The surface this nanobody covers at the outset is a patch of loops and a short helical stretch on a cupredoxin domain-containing protein from a Myxococcales bacterium, along with the target's N-terminal segment. All structures and outcomes here come from a structural model and have not been checked by experiment.

Target: MKHAYAAALGIAAFFSLNCGSGDDGTPAANPAPAASSSSGGAAAAAATVTASGASFSPAEVRIKAGETVRWTFTGGSHNVVSGTSCAPDGKFTSGATKSSGTFDKTFDAAGTYEYYCDPHCGMGMKGKVIVE

Starting nanobody: EVQLVESGGGTVQPGGSLRLSCEVSGTGVNIIYMGWDRQAPGKQRELVATILSGGRIYYADSVKGRFAISRDKDKNTVYLEMNNLKPEDTAVYYCDVFSLSLVTGEYQDSWGQGTQVTVSS

Co-folded model of the target and the binder:
Amino acid sequence: MKHAYAAALGIAAFFSLNCGSGDDGTPAANPAPAASSSSGGAAAAAATVTASGASFSPAEVRIKAGETVRWTFTGGSHNVVSGTSCAPDGKFTSGATKSSGTFDKTFDAAGTYEYYCDPHCGMGMKGKVIVE
Amino acid sequence: EVQLVESGGGTVQPGGSLRLSCEVSGTGVNIIYMGWDRQAPGKQRELVATILSGGRIYYADSVKGRFAISRDKDKNTVYLEMNNLKPEDTAVYYCDVFSLSLVTGEYQDSWGQGTQVTVSS
């Protein structure tokens, strides 16, 4: 059984930046209202990051204090571990690897939060959340 | 295109050992990582071990110290040596390869049919 990904990593990332002008009904998916319902009905995440293959997309997101980032897992098995240089700093983790589903984290304090995928950090699977 | 040939599964008693192997072939690809997943009945597939092209290895917490992953670079073969096997290790084990096609530029996640490992007395 095979899964092929387009190398087009601009799946949603390339156009999401301009969605700032349409903040709610934003174009993330523009799609069926039957949204991925894995969340418990809370307000929509301020930013969404896809974990797939060997990367987080987008690799950098900016949010305000009190806002939530959602990671969506597609393609391969990944996790989200806070830390730099592939070393955990203990601030947050999604735990064991996932091949599907989501992980939500709300950031209450301003700062820069680097993170990585534990199995794949050695090939550069890293990201950051900038909270202002 | 990547092709996978798995072997080495079977039935063993608790405390026993097995060695799984996966021979990976294909031209025009860059292998990014190779590894082993498993799926027990009624559970989601979980990553067991991964070895990156640069040699870095990851193990799931549940198998650390008991399982060892290795790679024969000359043959693109990945092995999983499983020692001190427990009933909870019973699952179908899948070889998993993530690659980049140099022809199409597309990433591919490839995996085999799986091999059954059963740990029971």

Numbering is sequential along each chain, and mutated positions are always the binder's. The starting design is the first parent sequence.

The first mutant changes Y to V at position 58, in CDR2, and S to F at position 110, in CDR3. Y58 lies against the target's D118 and P119, while S110 grazes its M1 and K2. Computed binding drops sharply. The model cannot place this binder reliably, and either mutation could be responsible.

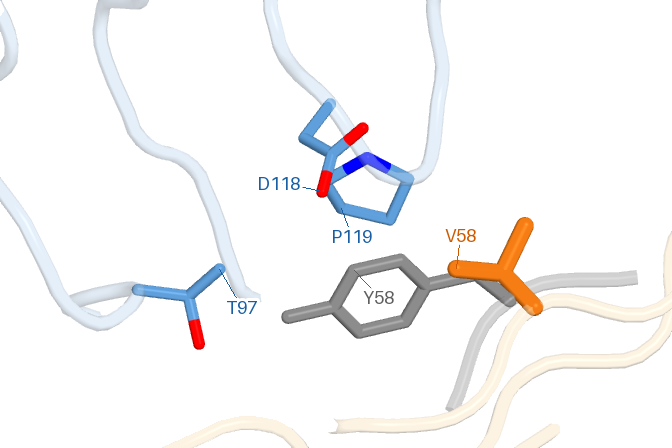
Y to V at position 58 near the target's T97, D118 and P119, with the old side chain gray, the new one orange and target residues blue. The close-ups each come from a single predicted structure, whose polar contacts are dashed; some don't hold up in repeat predictions, and the text doesn't count them.

Changing S to M at position 110 alone replaces that same grazing serine. The mutant is predicted to bind better and becomes the parent sequence. M110 rests on the target's A4, which a longer, nonpolar side chain can probably reach more easily. The binder's D37 also gains a hydrogen bond to the target's S77.

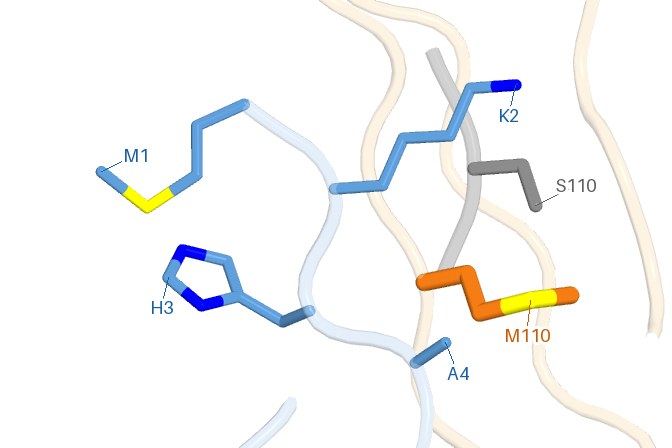
S to M at position 110, with the target's M1 through A4.

Next come Y to T at position 33 (CDR1), L to N at 52 (CDR2) and M to F at 110. Y33 hydrogen-bonds to the target's G53 backbone and touches its H120, L52 covers its G122 and M123, and M110 meets its A4. A much weaker binder is expected. No dependable pose emerges; losing nonpolar cover over the helix is one possible cause.

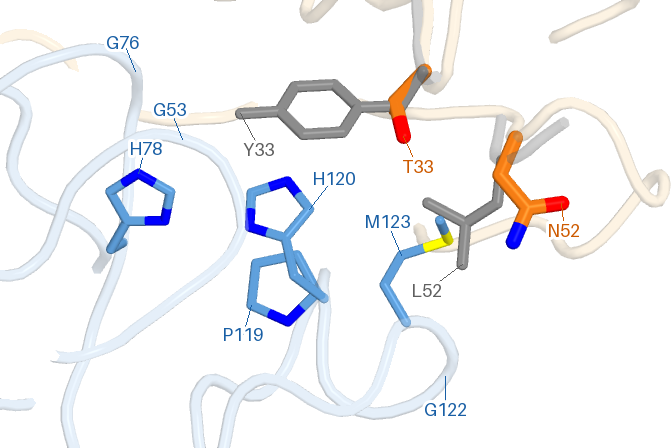
Y to T at 33 and L to N at 52, overlaid on the parent pose near the target's G53, H120, G122 and M123.

L to F at position 52 and Y to M at 58 replace side chains lying on the target's G122 and M123, and D118 and P119, respectively. Computed binding falls steeply, with no reliable pose. Both replacements are hydrophobic, so shape may matter here too.

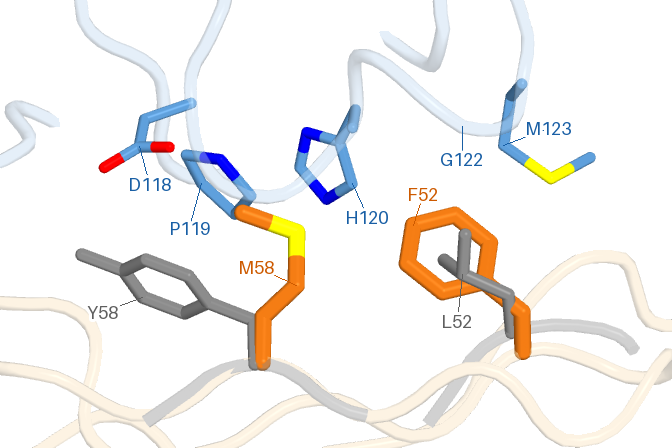
L to F at 52 and Y to M at 58, overlaid on the parent pose beside the target's D118, P119, G122 and M123.

Y to F at position 33 removes only the hydroxyl from a residue touching the target's G53 and H120. This mutant is predicted to bind far worse. Its pose is uncertain, suggesting that this parent sequence depends on the hydrogen bond to G53.

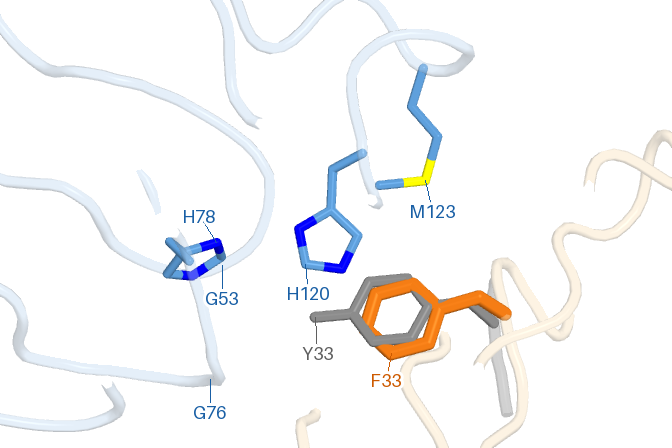
Y to F at position 33, near the target's G53, H120 and M123.

Y to F at position 33 is then combined with Q to E at 108 and D to E at 109, both in CDR3. Y33 bonds to the target's G53, Q108 brushes its Y5, and D109 touches its G75 and bonds to the G76 backbone. Computed binding goes up, making this the parent sequence. In a shifted pose, F33 sits on the target's H120 and M123, E108 forms a salt bridge with its K2, and E109 hydrogen-bonds to its H3 and Y5. The binder's Q44 gains bonds to the target's S99 and S100 backbone. Since F33 alone does poorly, one or both glutamates probably compensate.

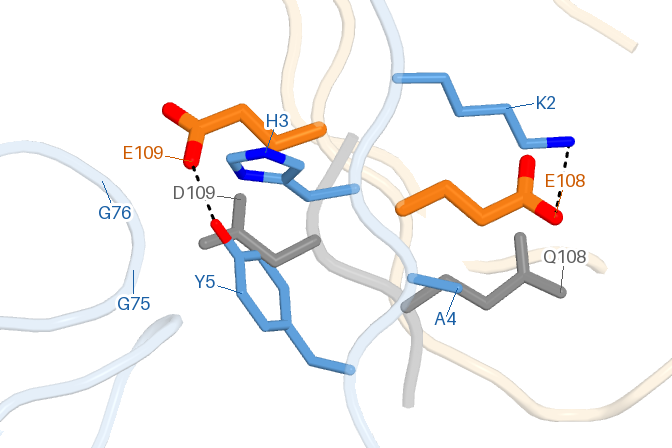
Q to E at 108 and D to E at 109, with the target's K2, H3, Y5, G75 and G76.

The next mutant has I to P at position 32 (CDR1) and G to R at 105 (CDR3). I32 leans on the target's M123, and G105 scarcely reaches its A7. It is expected to be a much stronger binder and takes over as the parent sequence. Neither new residue keeps a steady target contact, so the effect may be indirect, perhaps through loop shape. The binder's R45 and L47 engage the target's S77, its R56 bonds to the target's C86 backbone, and its F98 and Y107 leave the target's Y5.

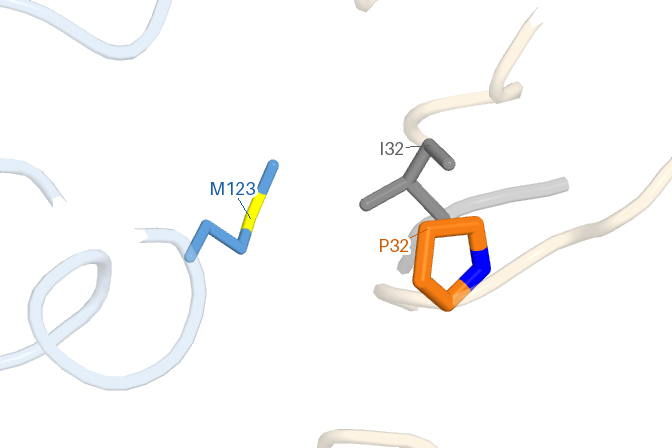
I to P at position 32, beside the target's M123.

F to Y at position 33 and Y to F at 58 alter the rings lying on the target's H120 and M123, and D118 and P119, respectively. Computed binding goes down. Both rings keep their partners, with Y33 adding a hydrogen bond to H120 and F58 reaching the target's T97. Lost framework contacts with the target's S77 and K98 may outweigh these gains.

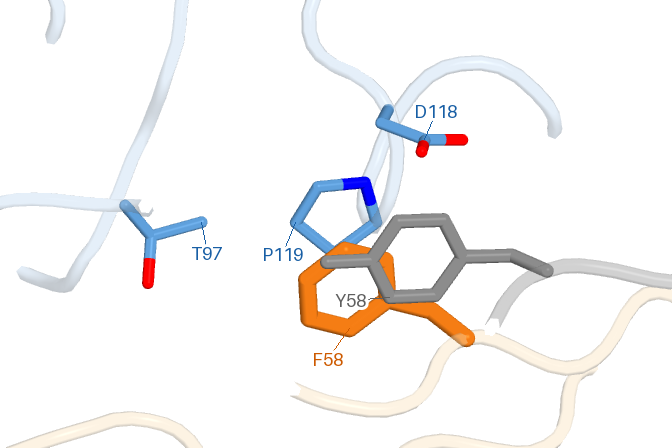
Y to F at position 58, with the target's T97, D118 and P119.

Another mutant pairs Y to E at position 58, which covers the target's D118 and P119, with F to Y at 98, a CDR3 residue touching its G53, H120 and M123. Predicted binding is far worse. The binder adopts a different pose, with E58 bonding to the target's T97 and Y98 to its G53 and H120. The new bonds apparently cannot replace the ring on P119.

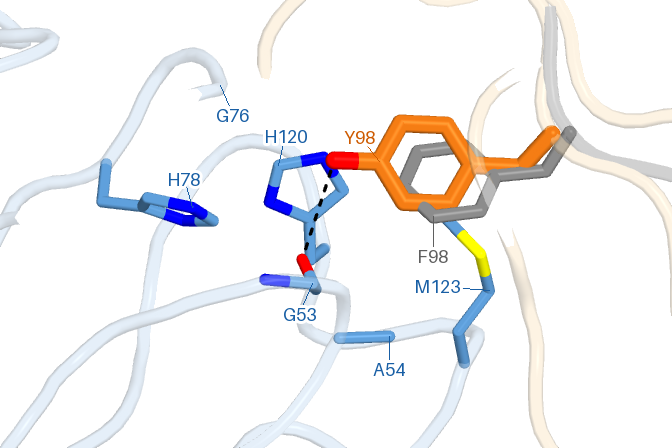
F to Y at position 98, among the target's G53, A54, H120 and M123.

F to N at position 98 puts a small amide where the ring meets the target's G53, H120 and M123. The expected result is a far weaker binder. No trustworthy pose is found, plausibly because a polar group suits the surface around M123 poorly.

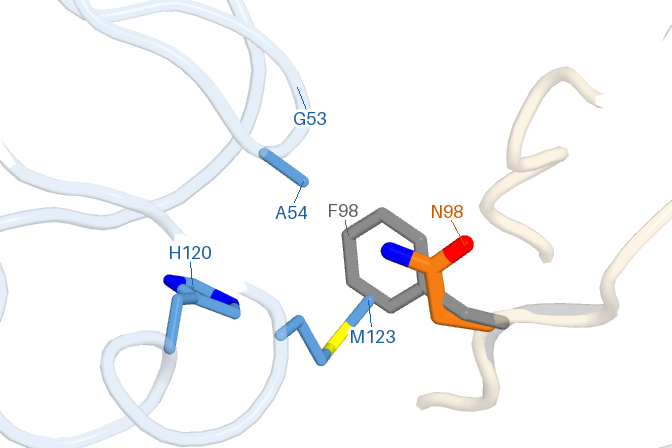
F to N at position 98, overlaid on the parent pose near the target's G53, H120 and M123.

With Y to N at position 58, the ring on the target's D118 and P119 is replaced alone. Computed binding goes far down. N58 bonds to D118 and still touches P119, but the pose shifts and framework contacts with the target's S77, T97 and K98 are lost. The broad ring likely helps seat the whole binder.

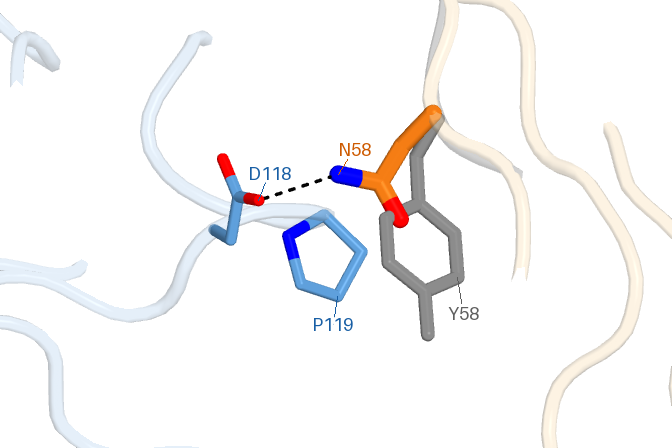
Y to N at position 58 by the target's D118 and P119, with the old binder overlaid on the new pose.

F to W at position 33 accompanies Y to F at 107, in CDR3. F33 contacts the target's H120 and M123, and Y107 its A54 and M123. The mutant is predicted to bind worse. W33 adds a bond to the target's P119 backbone, while F107 trades A54 for the target's Y5, A7, F14 and F15. These contacts do not explain the decline.

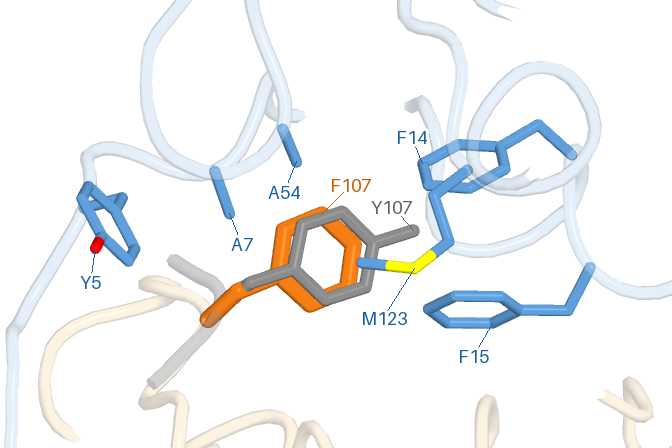
Y to F at position 107 with the target's Y5, A7, F14, F15, A54 and M123, the old binder overlaid on the new pose.

F to Y at position 33, over the target's H120 and M123, is now paired with Y to I at 58, over its D118 and P119. A much weaker binder is expected. Both retain those partners, yet the pose shifts and the binder's L52 leaves the target's G122. A branched side chain may be a poor substitute for the flat ring.

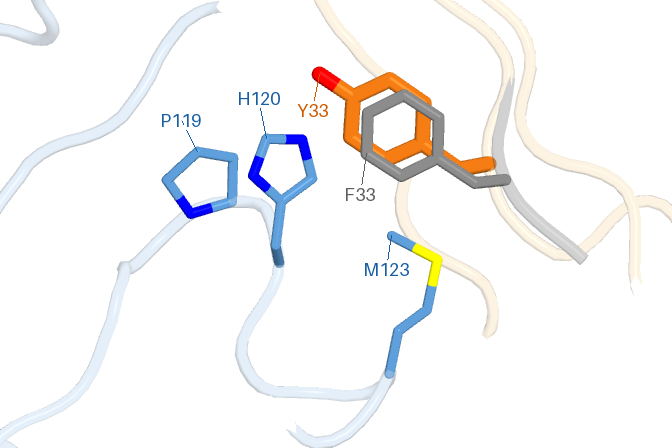
F to Y at position 33, against the target's P119, H120 and M123.

Y to D at position 58 replaces the ring on the target's D118 and P119 with a short acid. Computed binding plunges. D58 has no lasting target contact and the pose shifts, probably reflecting both lost packing and repulsion from D118.

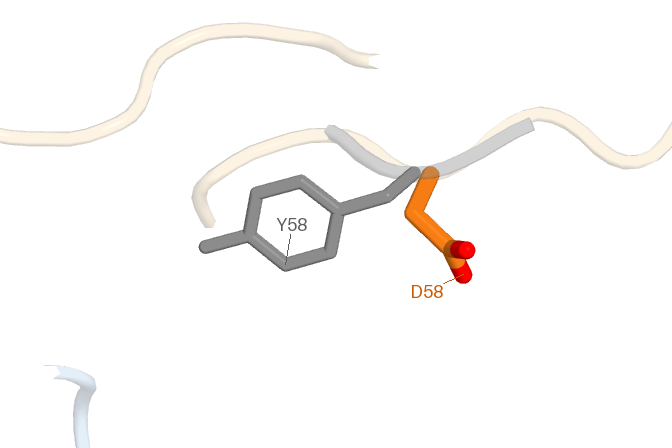
Y to D at position 58, with the old binder overlaid on the new pose and no target residue close enough to draw.

F to I at position 98 swaps the ring touching the target's G53, H120 and M123 for an aliphatic side chain. Predicted binding is about the same, and the parent sequence stays. I98 keeps only M123. Given the asparagine result, nonpolar contact there seems more important than aromaticity.

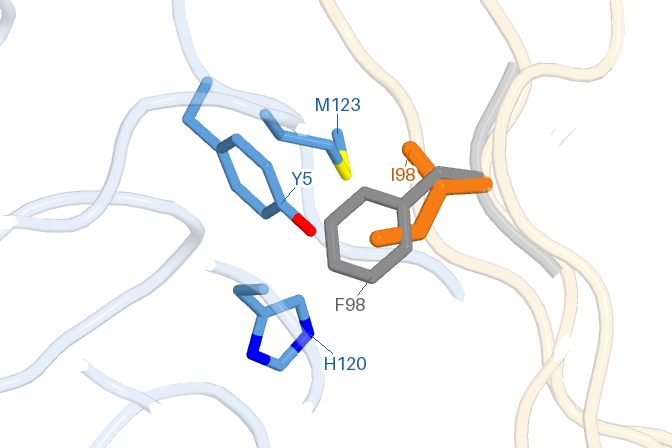
F to I at position 98 near the target's Y5, H120 and M123, with the old binder overlaid on the new pose.

The next mutations are F to L at position 33, R to N at 56 (CDR2) and Y to V at 107. F33 touches the target's H120 and M123, R56 bonds to its C86 and forms a salt bridge with its D118, and Y107 touches its A54 and M123. This mutant is predicted to bind much worse. L33 keeps only M123, while N56 and V107 lose steady contact. All are smaller and may fall short, though their effects cannot be separated.

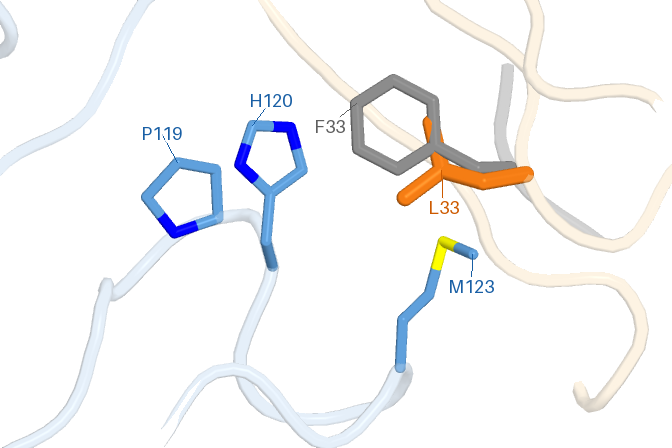
F to L at position 33, near the target's P119, H120 and M123.

F to Y at position 33, Y to R at 58 and F to Y at 98 change the rings around the target's D118, P119, H120 and M123. Computed binding goes down heavily. Both tyrosines bond to H120 and R58 forms a salt bridge with D118, but it loses P119, and framework bonds to the target's S77 and T97 break as the pose shifts. Again, added polar contacts seem unable to replace the packing.

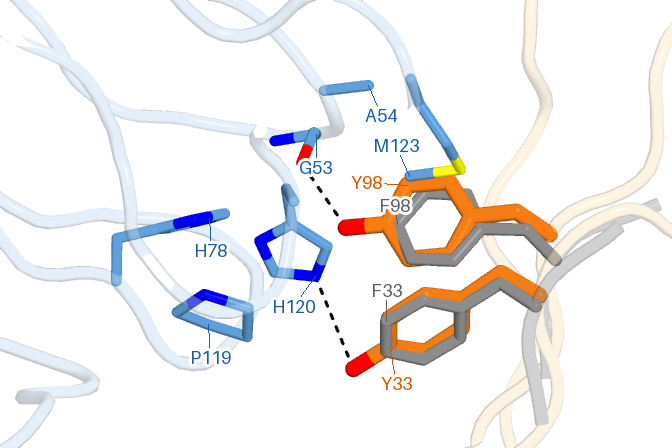
F to Y at positions 33 and 98, with the target's G53, A54, P119, H120 and M123.

The best design overall carries P32, F33, R105, E108, E109 and M110. It has a confidently modelled interface and is predicted to bind far better than the start.

Final nanobody: EVQLVESGGGTVQPGGSLRLSCEVSGTGVNIPFMGWDRQAPGKQRELVATILSGGRIYYADSVKGRFAISRDKDKNTVYLEMNNLKPEDTAVYYCDVFSLSLVTREYEEMWGQGTQVTVSS

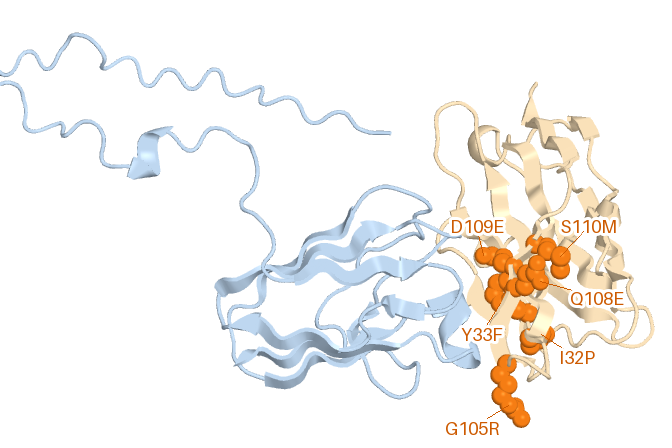
The final complex, with the target pale blue, the binder pale orange and side chains that differ from the start as orange spheres.

The predictions favor nonpolar cover over the target's helical stretch. The binder's Y58 lies on D118 and P119, and every mutant that replaces it fares worse. Position 98 needs a hydrophobic side chain, F or I, against the target's M123. The binder's F33, L52 and Y107 complete the cover and its R56 pairs with the target's D118, though support for these comes from combined mutations, and F33 is favored only once E108 and E109 are present. Framework residues Q44, R45 and L47 hold the target's S77 and T97 to S100, and loosening that hold often accompanies weaker predicted binding. The model disfavors small polar residues at binder positions 58 and 98, and trading ring packing for extra hydrogen bonds or charges.